# A helical minibinder against a MobA/VirD2-like nuclease domain

The surface covered by this binder centres on a short helix that displays two methionines, an arginine and a glutamine. A neighbouring strand and loops add a leucine, an aspartate and a pair of asparagines. The target is a MobA/VirD2-like nuclease domain-containing protein from Bacteroidales, and the binder has 84 residues.

Target sequence: MIGKIKKGSGFKGCVNYVLGKEQAALLHADGVLTESRGDIIRSFCMQTGMNPDLKKPVGHIALSYSPVDTPKLTDEKMIQLAQEYMREMKITDRQYIIVRHQDREHPHVHIVFNRIDNNGKTISDRNDMYRNEQVCKKLKAKHGLYFAGGKEQVKQHRLKEPDKSKYEI

Starting binder: MTVIEGYRLIMEQAREAFPGQPDQLRSFDIGLLRVFASHQDLANVEAMKAAMTAQERRDLRALIELANRQAGRRFVELERTFLR

In silico complex, binder last:
Amino acid sequence: MIGKIKKGSGFKGCVNYVLGKEQAALLHADGVLTESRGDIIRSFCMQTGMNPDLKKPVGHIALSYSPVDTPKLTDEKMIQLAQEYMREMKITDRQYIIVRHQDREHPHVHIVFNRIDNNGKTISDRNDMYRNEQVCKKLKAKHGLYFAGGKEQVKQHRLKEPDKSKYEI
Amino acid sequence: MTVIEGYRLIMEQAREAFPGQPDQLRSFDIGLLRVFASHQDLANVEAMKAAMTAQERRDLRALIELANRQAGRRFVELERTFLR
Repeated sequence: MIGKIKKGSGFKGCVNYVLGKEQAALLHADGVLTESRGDIIRSFCMQTGMNPDLKKPVGHIALSYSPVDTPKLTDEKMIQLAQEYMREMKITDRQYIIVRHQDREHPHVHIVFNRIDNNGKTISDRNDMYRNEQVCKKLKAKHGLYFAGGKEQVKQHRLKEPDKSKYEI
Repeated sequence: MTVIEGYRLIMEQAREAFPGQPDQLRSFDIGLLRVFASHQDLANVEAMKAAMTAQERRDLRALIELANRQAGRRFVELERTFLR
């Protein structure tokens, strides 16, 4: 489980990106209208206007998992993991969507959330890269997900794919 | 008053009407988005009121009346601004 955090200025571009792929699946939504992609975008933009001073109201997090974990990663499990991730990151009381992509070997979901929360307050990004690393470690351990063992050992999956010595005869 | 400012004003009063009730506040917010979100690019609340459908007008009245009941008082500014 690896989280990548981005912040952006426009929900239209972000939502069109995450939902525009043919294999994109909207797994969950909270605090937004969902009848259309346009409804999702308008819902985010309405709440963003509650704090016009925030330059980057778009929160965008990609959560990626090892292919080893694929049998465990039902839609329900990916929703649960994304919701637990947000809670641990203190991303609470906000509009969000969770979108699954299946265009890569690594299972992954996108979380798009409003950094202007339901009370018009900014969700802090302070030390979010450090917090993300700690939260991902915690959730991997809690849910029995593939753990590469920090910086020394990351090769378990690579050893199950083509071994260079095996194929280079 | 811009459409976004009007939305914010109603939500500020709704937070007062539903203290410590996040699920009820969320349901209220969704109902309010159904009324407001398609009008957010209009110049102001008066333009929005002119453009609203009959269903949106009924829904907005119902939402403001719900907030009044939950708070145990009338939000007179909301009624003056949105229901007249």

From the binder's first helix, Ile4, Tyr7 and Arg8 cover target Met46, Gly49 and Met50, while Arg15 reaches target Asn118 and Asn119. The second helix runs from target Asp30 to Arg42.

All structures and changes in binding described here come from computation, not experiment. Each trial alters the parent sequence, meaning the best design so far, and is compared with it.

## Trial 1: Leu33Trp

Leu33Trp is predicted to render the binder far less potent at binding the target. Binder Leu33, in the second helix, nestles among target Leu33, Ser43 and Met46. With tryptophan, no reliable bound arrangement emerges, which suggests that the indole ring is too large for the space. Leucine stays.

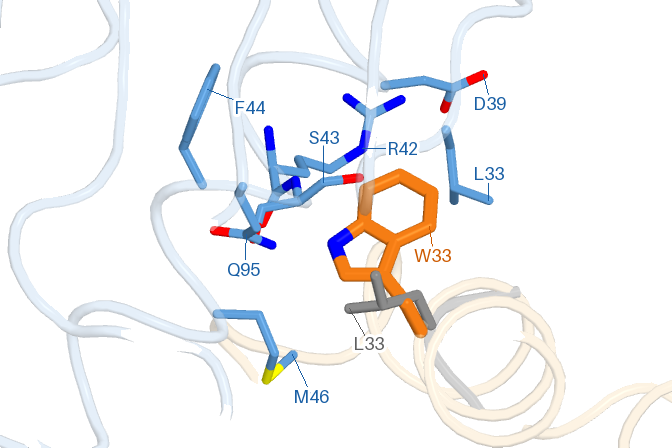
Leu33Trp overlaid on the parent complex, with the old side chain in gray, the new one in orange and target residues, including Leu33, Ser43 and Met46, in blue. Dashes in these pictures mark polar contacts in a single prediction; the text follows the consensus of the predictions, so the two can differ.

## Trial 2: Ala37Glu

Built from the parent sequence, the Ala37Glu variant is predicted to be much the weaker binder. Ala37, a turn further along the second helix, lies against target Arg42. Glutamate might seem a natural partner for arginine, but the variant cannot be placed with confidence. There may be too little room for a longer, charged side chain, and the edit is dropped.

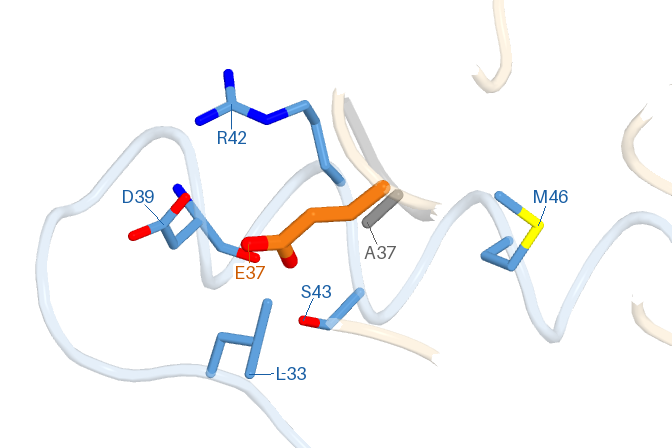
Ala37Glu overlaid on the parent complex, near target Asp39, Arg42 and Ser43.

## Trial 3: Phe36Met

With Phe36Met, interaction with the target is expected to be favoured. Both side chains only graze target Met46 from the second helix, but binder Tyr7 gains a contact with target Gln47. Flexible methionine may let the neighbouring residues settle more closely than a rigid ring does. The edit is carried forward.

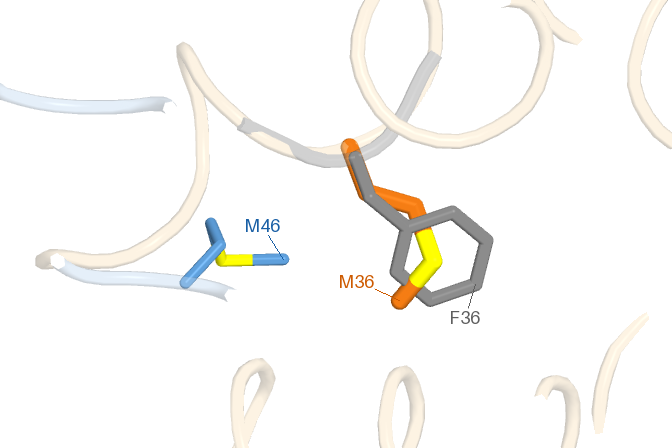
Phe36Met beside target Met46.

## Trial 4: Gln40Tyr

When Gln40Tyr enters the parent sequence, predicted binding declines. Gln40, in the second helix, rests on target Arg42 and Met46 and hydrogen-bonds to the Arg42 backbone. Tyrosine keeps the packing and adds target Cys45, but loses that bond. Elsewhere, binder Tyr7 leaves target Gln47, while binder Arg15 gains a hydrogen bond to the target's Asn118 backbone. The losses apparently outweigh the gains, and glutamine stays.

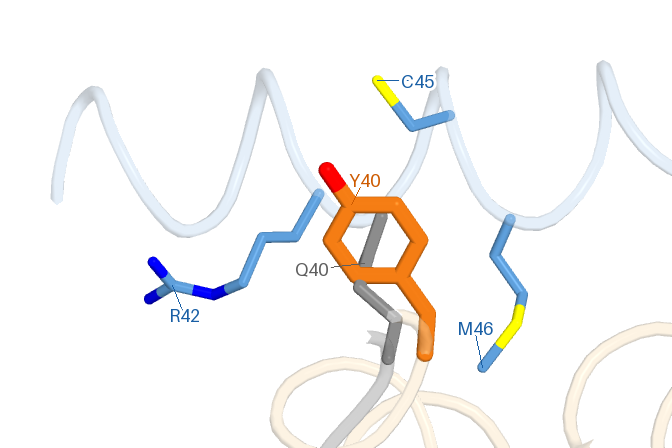
Gln40Tyr with target Arg42, Cys45 and Met46.

## Trial 5: Gln40Trp

The Gln40Trp variant is modelled as a far worse binder than the parent sequence. It has no dependable pose in which to read new contacts. Tryptophan probably cannot reproduce the fit of glutamine's slender amide against the target backbone, and it is set aside.

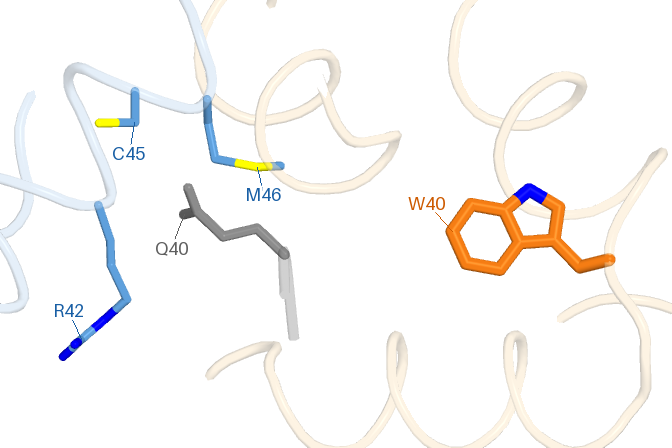
Gln40Trp overlaid on the parent complex, with target Arg42, Cys45 and Met46.

## Trial 6: Gln13Ala

Gln13Ala is predicted to make the binder more potent. Neither residue at this first-helix position keeps contact with the target. Binder Ile4 gains target Met46, while binder Arg34 loses its salt bridge to target Glu35, an exchange that does not clearly explain the result. Alanine's preference for helices may contribute. The edit joins Phe36Met in the parent sequence.

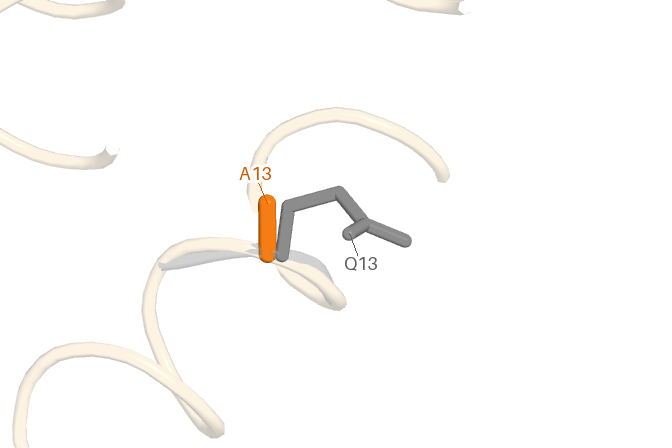
Gln13Ala, with no target residue near enough to show.

## Trial 7: Ile4Lys + Leu33Phe

Made from the parent sequence, Ile4Lys + Leu33Phe is computed to be by far the weaker binder. In the parent, binder Ile4 and Leu33 both touch target Met46, whereas the variant finds no convincing placement. A charge on a nonpolar patch could be responsible, as could a ring in the leucine's space, and the trial cannot separate them. Neither edit is kept.

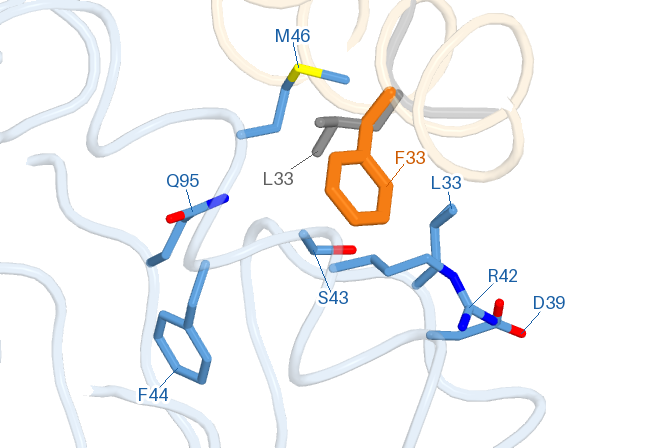
Leu33Phe overlaid on the parent complex, near target Leu33, Ser43 and Met46.

## Trial 8: Arg15Ile

With Arg15Ile, the modelled interaction is strongly disfavoured. Binder Arg15 lies against target Asn119, but isoleucine has no lasting partner and the binder sits differently on the target. In this parent, the long polar side chain may help to set the orientation. The edit is not retained.

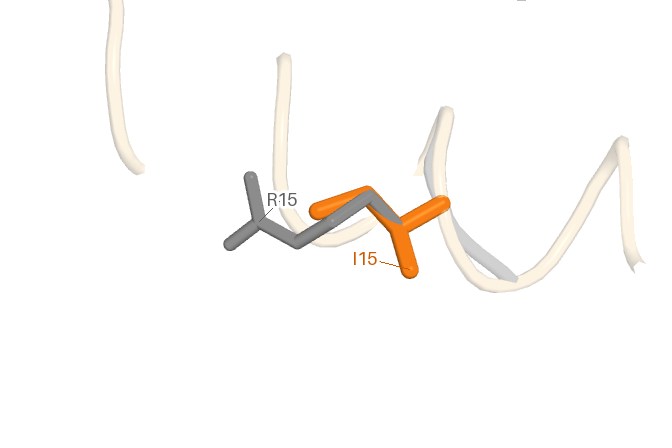
Arg15Ile with the parent overlaid on the variant, and no target residue within view.

## Trial 9: Val76Pro

When Val76Pro is introduced, predicted binding holds roughly steady. Position 76 lies in the binder's fifth helix, where neither residue engages the target. Proline often disturbs helices, but any disturbance here seems not to reach the interface. The parent sequence is unchanged.

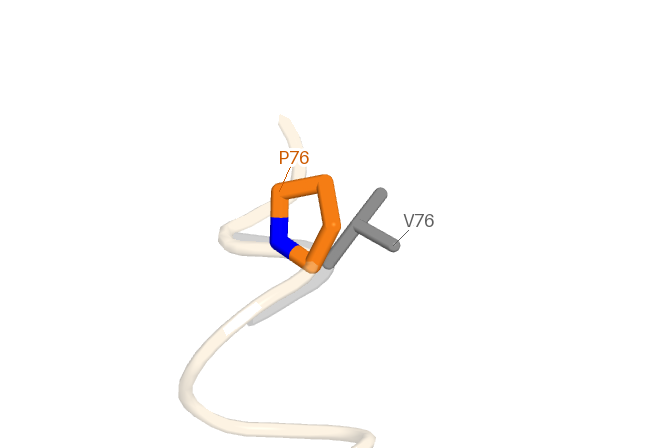
Val76Pro, with no target residue close enough to draw.

## Trial 10: Arg15Trp

The Arg15Trp variant is predicted to bind far worse than the parent sequence. The contact with target Asn119 disappears, tryptophan finds no stable replacement, and the binder adopts another pose. Size alone does not appear to substitute for arginine, and the edit is discarded.

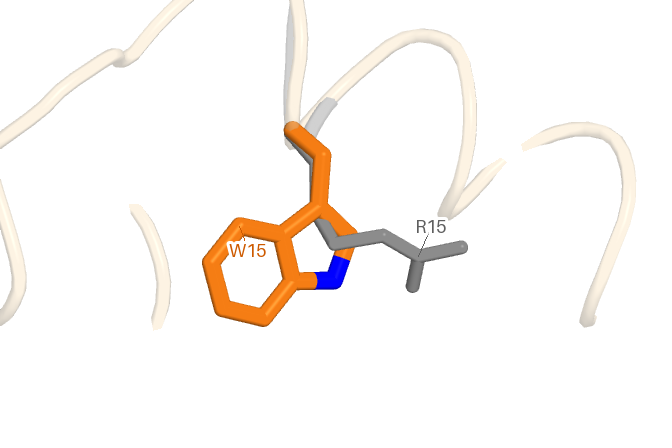
Arg15Trp with the parent overlaid on the variant, and no target residue nearby.

## Trial 11: Arg15Ile + Ser27Glu

Arg15Ile + Ser27Glu is predicted to render the binder more potent. Binder Ile15 now rests against target Asn119, as arginine did. Position 27, in the second helix, has no persistent target contact before or after.

Arg15Ile alone fares much worse on this same parent, so Glu27 makes the difference when isoleucine is present. The contacts do not reveal how, and Ser27Glu is not tested alone. Both edits are carried forward.

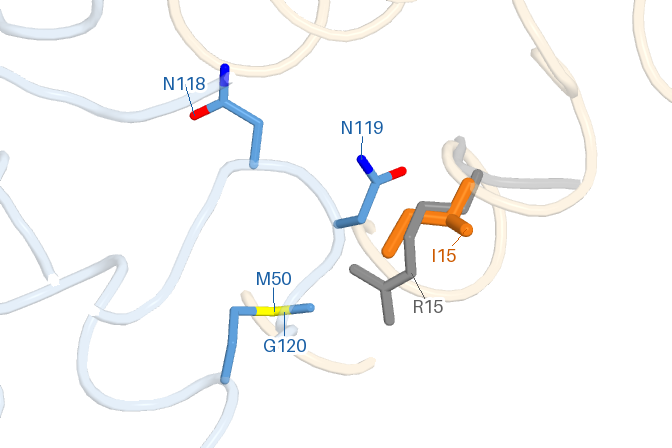
Arg15Ile with target Met50, Asn118, Asn119 and Gly120.

## Trial 12: Tyr7Met

Built on the new parent sequence, Tyr7Met is expected to be much the weaker binder. Binder Tyr7 spans target Met46, Gln47 and Met50, whereas methionine reaches only Met46. The binder shifts, and its Ile4 and Arg26 lose their packing against target Met46 and Asp30, respectively. The broad ring seems to brace the wider interface, and tyrosine stays.

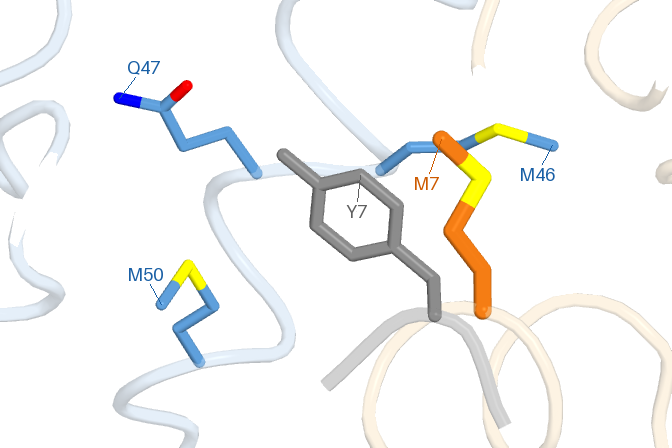
Tyr7Met with target Met46, Gln47 and Met50.

## Trial 13: Ile4Asn

With Ile4Asn, the computed interaction is heavily disfavoured. Binder Ile4 covers target Met46 and Gly49, but asparagine meets target Glu35 in a different binding arrangement. A small polar amide is probably a poor match for the original nonpolar patch. The edit is dropped.

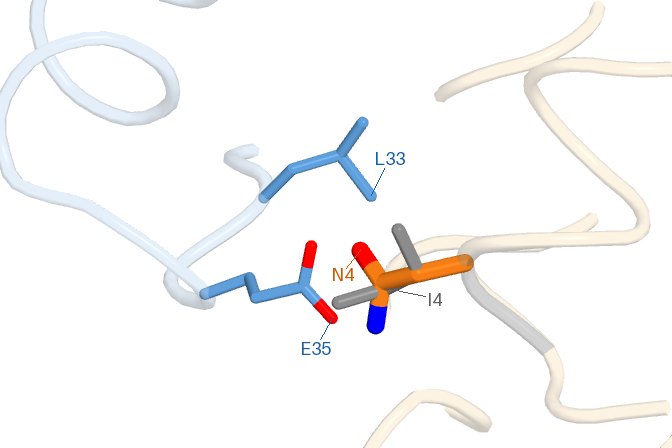
Ile4Asn with the parent overlaid on the variant, near target Leu33 and Glu35.

## Trial 14: Ile4Pro

When Ile4Pro enters the parent sequence, predicted binding stays about level. Proline keeps the contact with target Met46, though not with Gly49. It is largely nonpolar and often tolerated in a helix's first turn, which may explain the result. Isoleucine is retained.

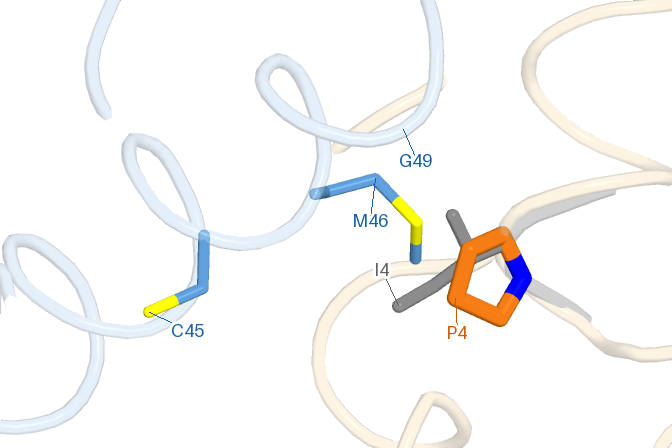
Ile4Pro with target Cys45, Met46 and Gly49.

## Trial 15: Ile4Phe + Asp29Asn

The Ile4Phe + Asp29Asn variant is modelled as about as good a binder as the parent sequence. Phenylalanine keeps target Met46 and loses Gly49. In the second helix, binder Asp29 only brushes target Gln47 and Asn118, while asparagine hydrogen-bonds to Gln47. The edits may each be neutral or may offset one another. Neither is adopted.

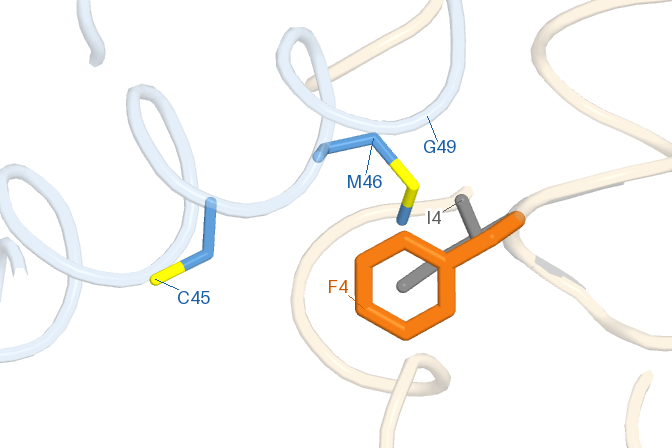
Ile4Phe with target Cys45, Met46 and Gly49.

## Gln13Ala + Arg15Ile + Ser27Glu + Phe36Met

The best design overall carries these four edits. Its interface is modelled with confidence, and it is predicted to bind far better than the starting binder.

Final sequence: MTVIEGYRLIMEAAIEAFPGQPDQLREFDIGLLRVMASHQDLANVEAMKAAMTAQERRDLRALIELANRQAGRRFVELERTFLR

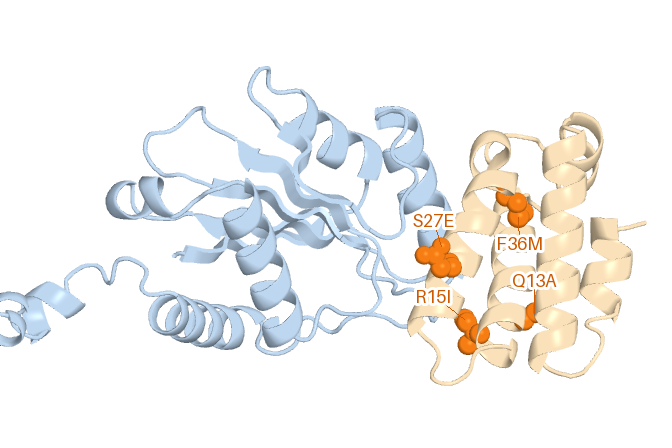
The whole final complex, with the target in pale blue, the binder in pale orange and the side chains changed from the start as orange spheres.

## What this target wants from a binder

The predictions favour a close fit around target Met46, supplied by binder positions 4, 7, 33 and 40. Position 4 suits a nonpolar side chain: isoleucine, proline or, at least alongside Asn29, phenylalanine. Position 7 favours tyrosine's broad ring, position 33 a compact leucine, and position 40 a glutamine that bonds to the target's Arg42 backbone. Around this centre, binder Arg8 and Met11 cover target Met50, binder Ile30 meets target Gly31, and binder Arg26 forms a salt bridge with target Asp30, although no trial varies these positions.

The predicted gains come from the rim and beyond, with binder Met36, Ala13, and Ile15 paired with Glu27. The predictions argue against tryptophan at 33, tyrosine or tryptophan at 40, glutamate at 37, methionine at 7, a polar residue such as asparagine at 4, and a hydrophobic replacement for Arg15 made on its own.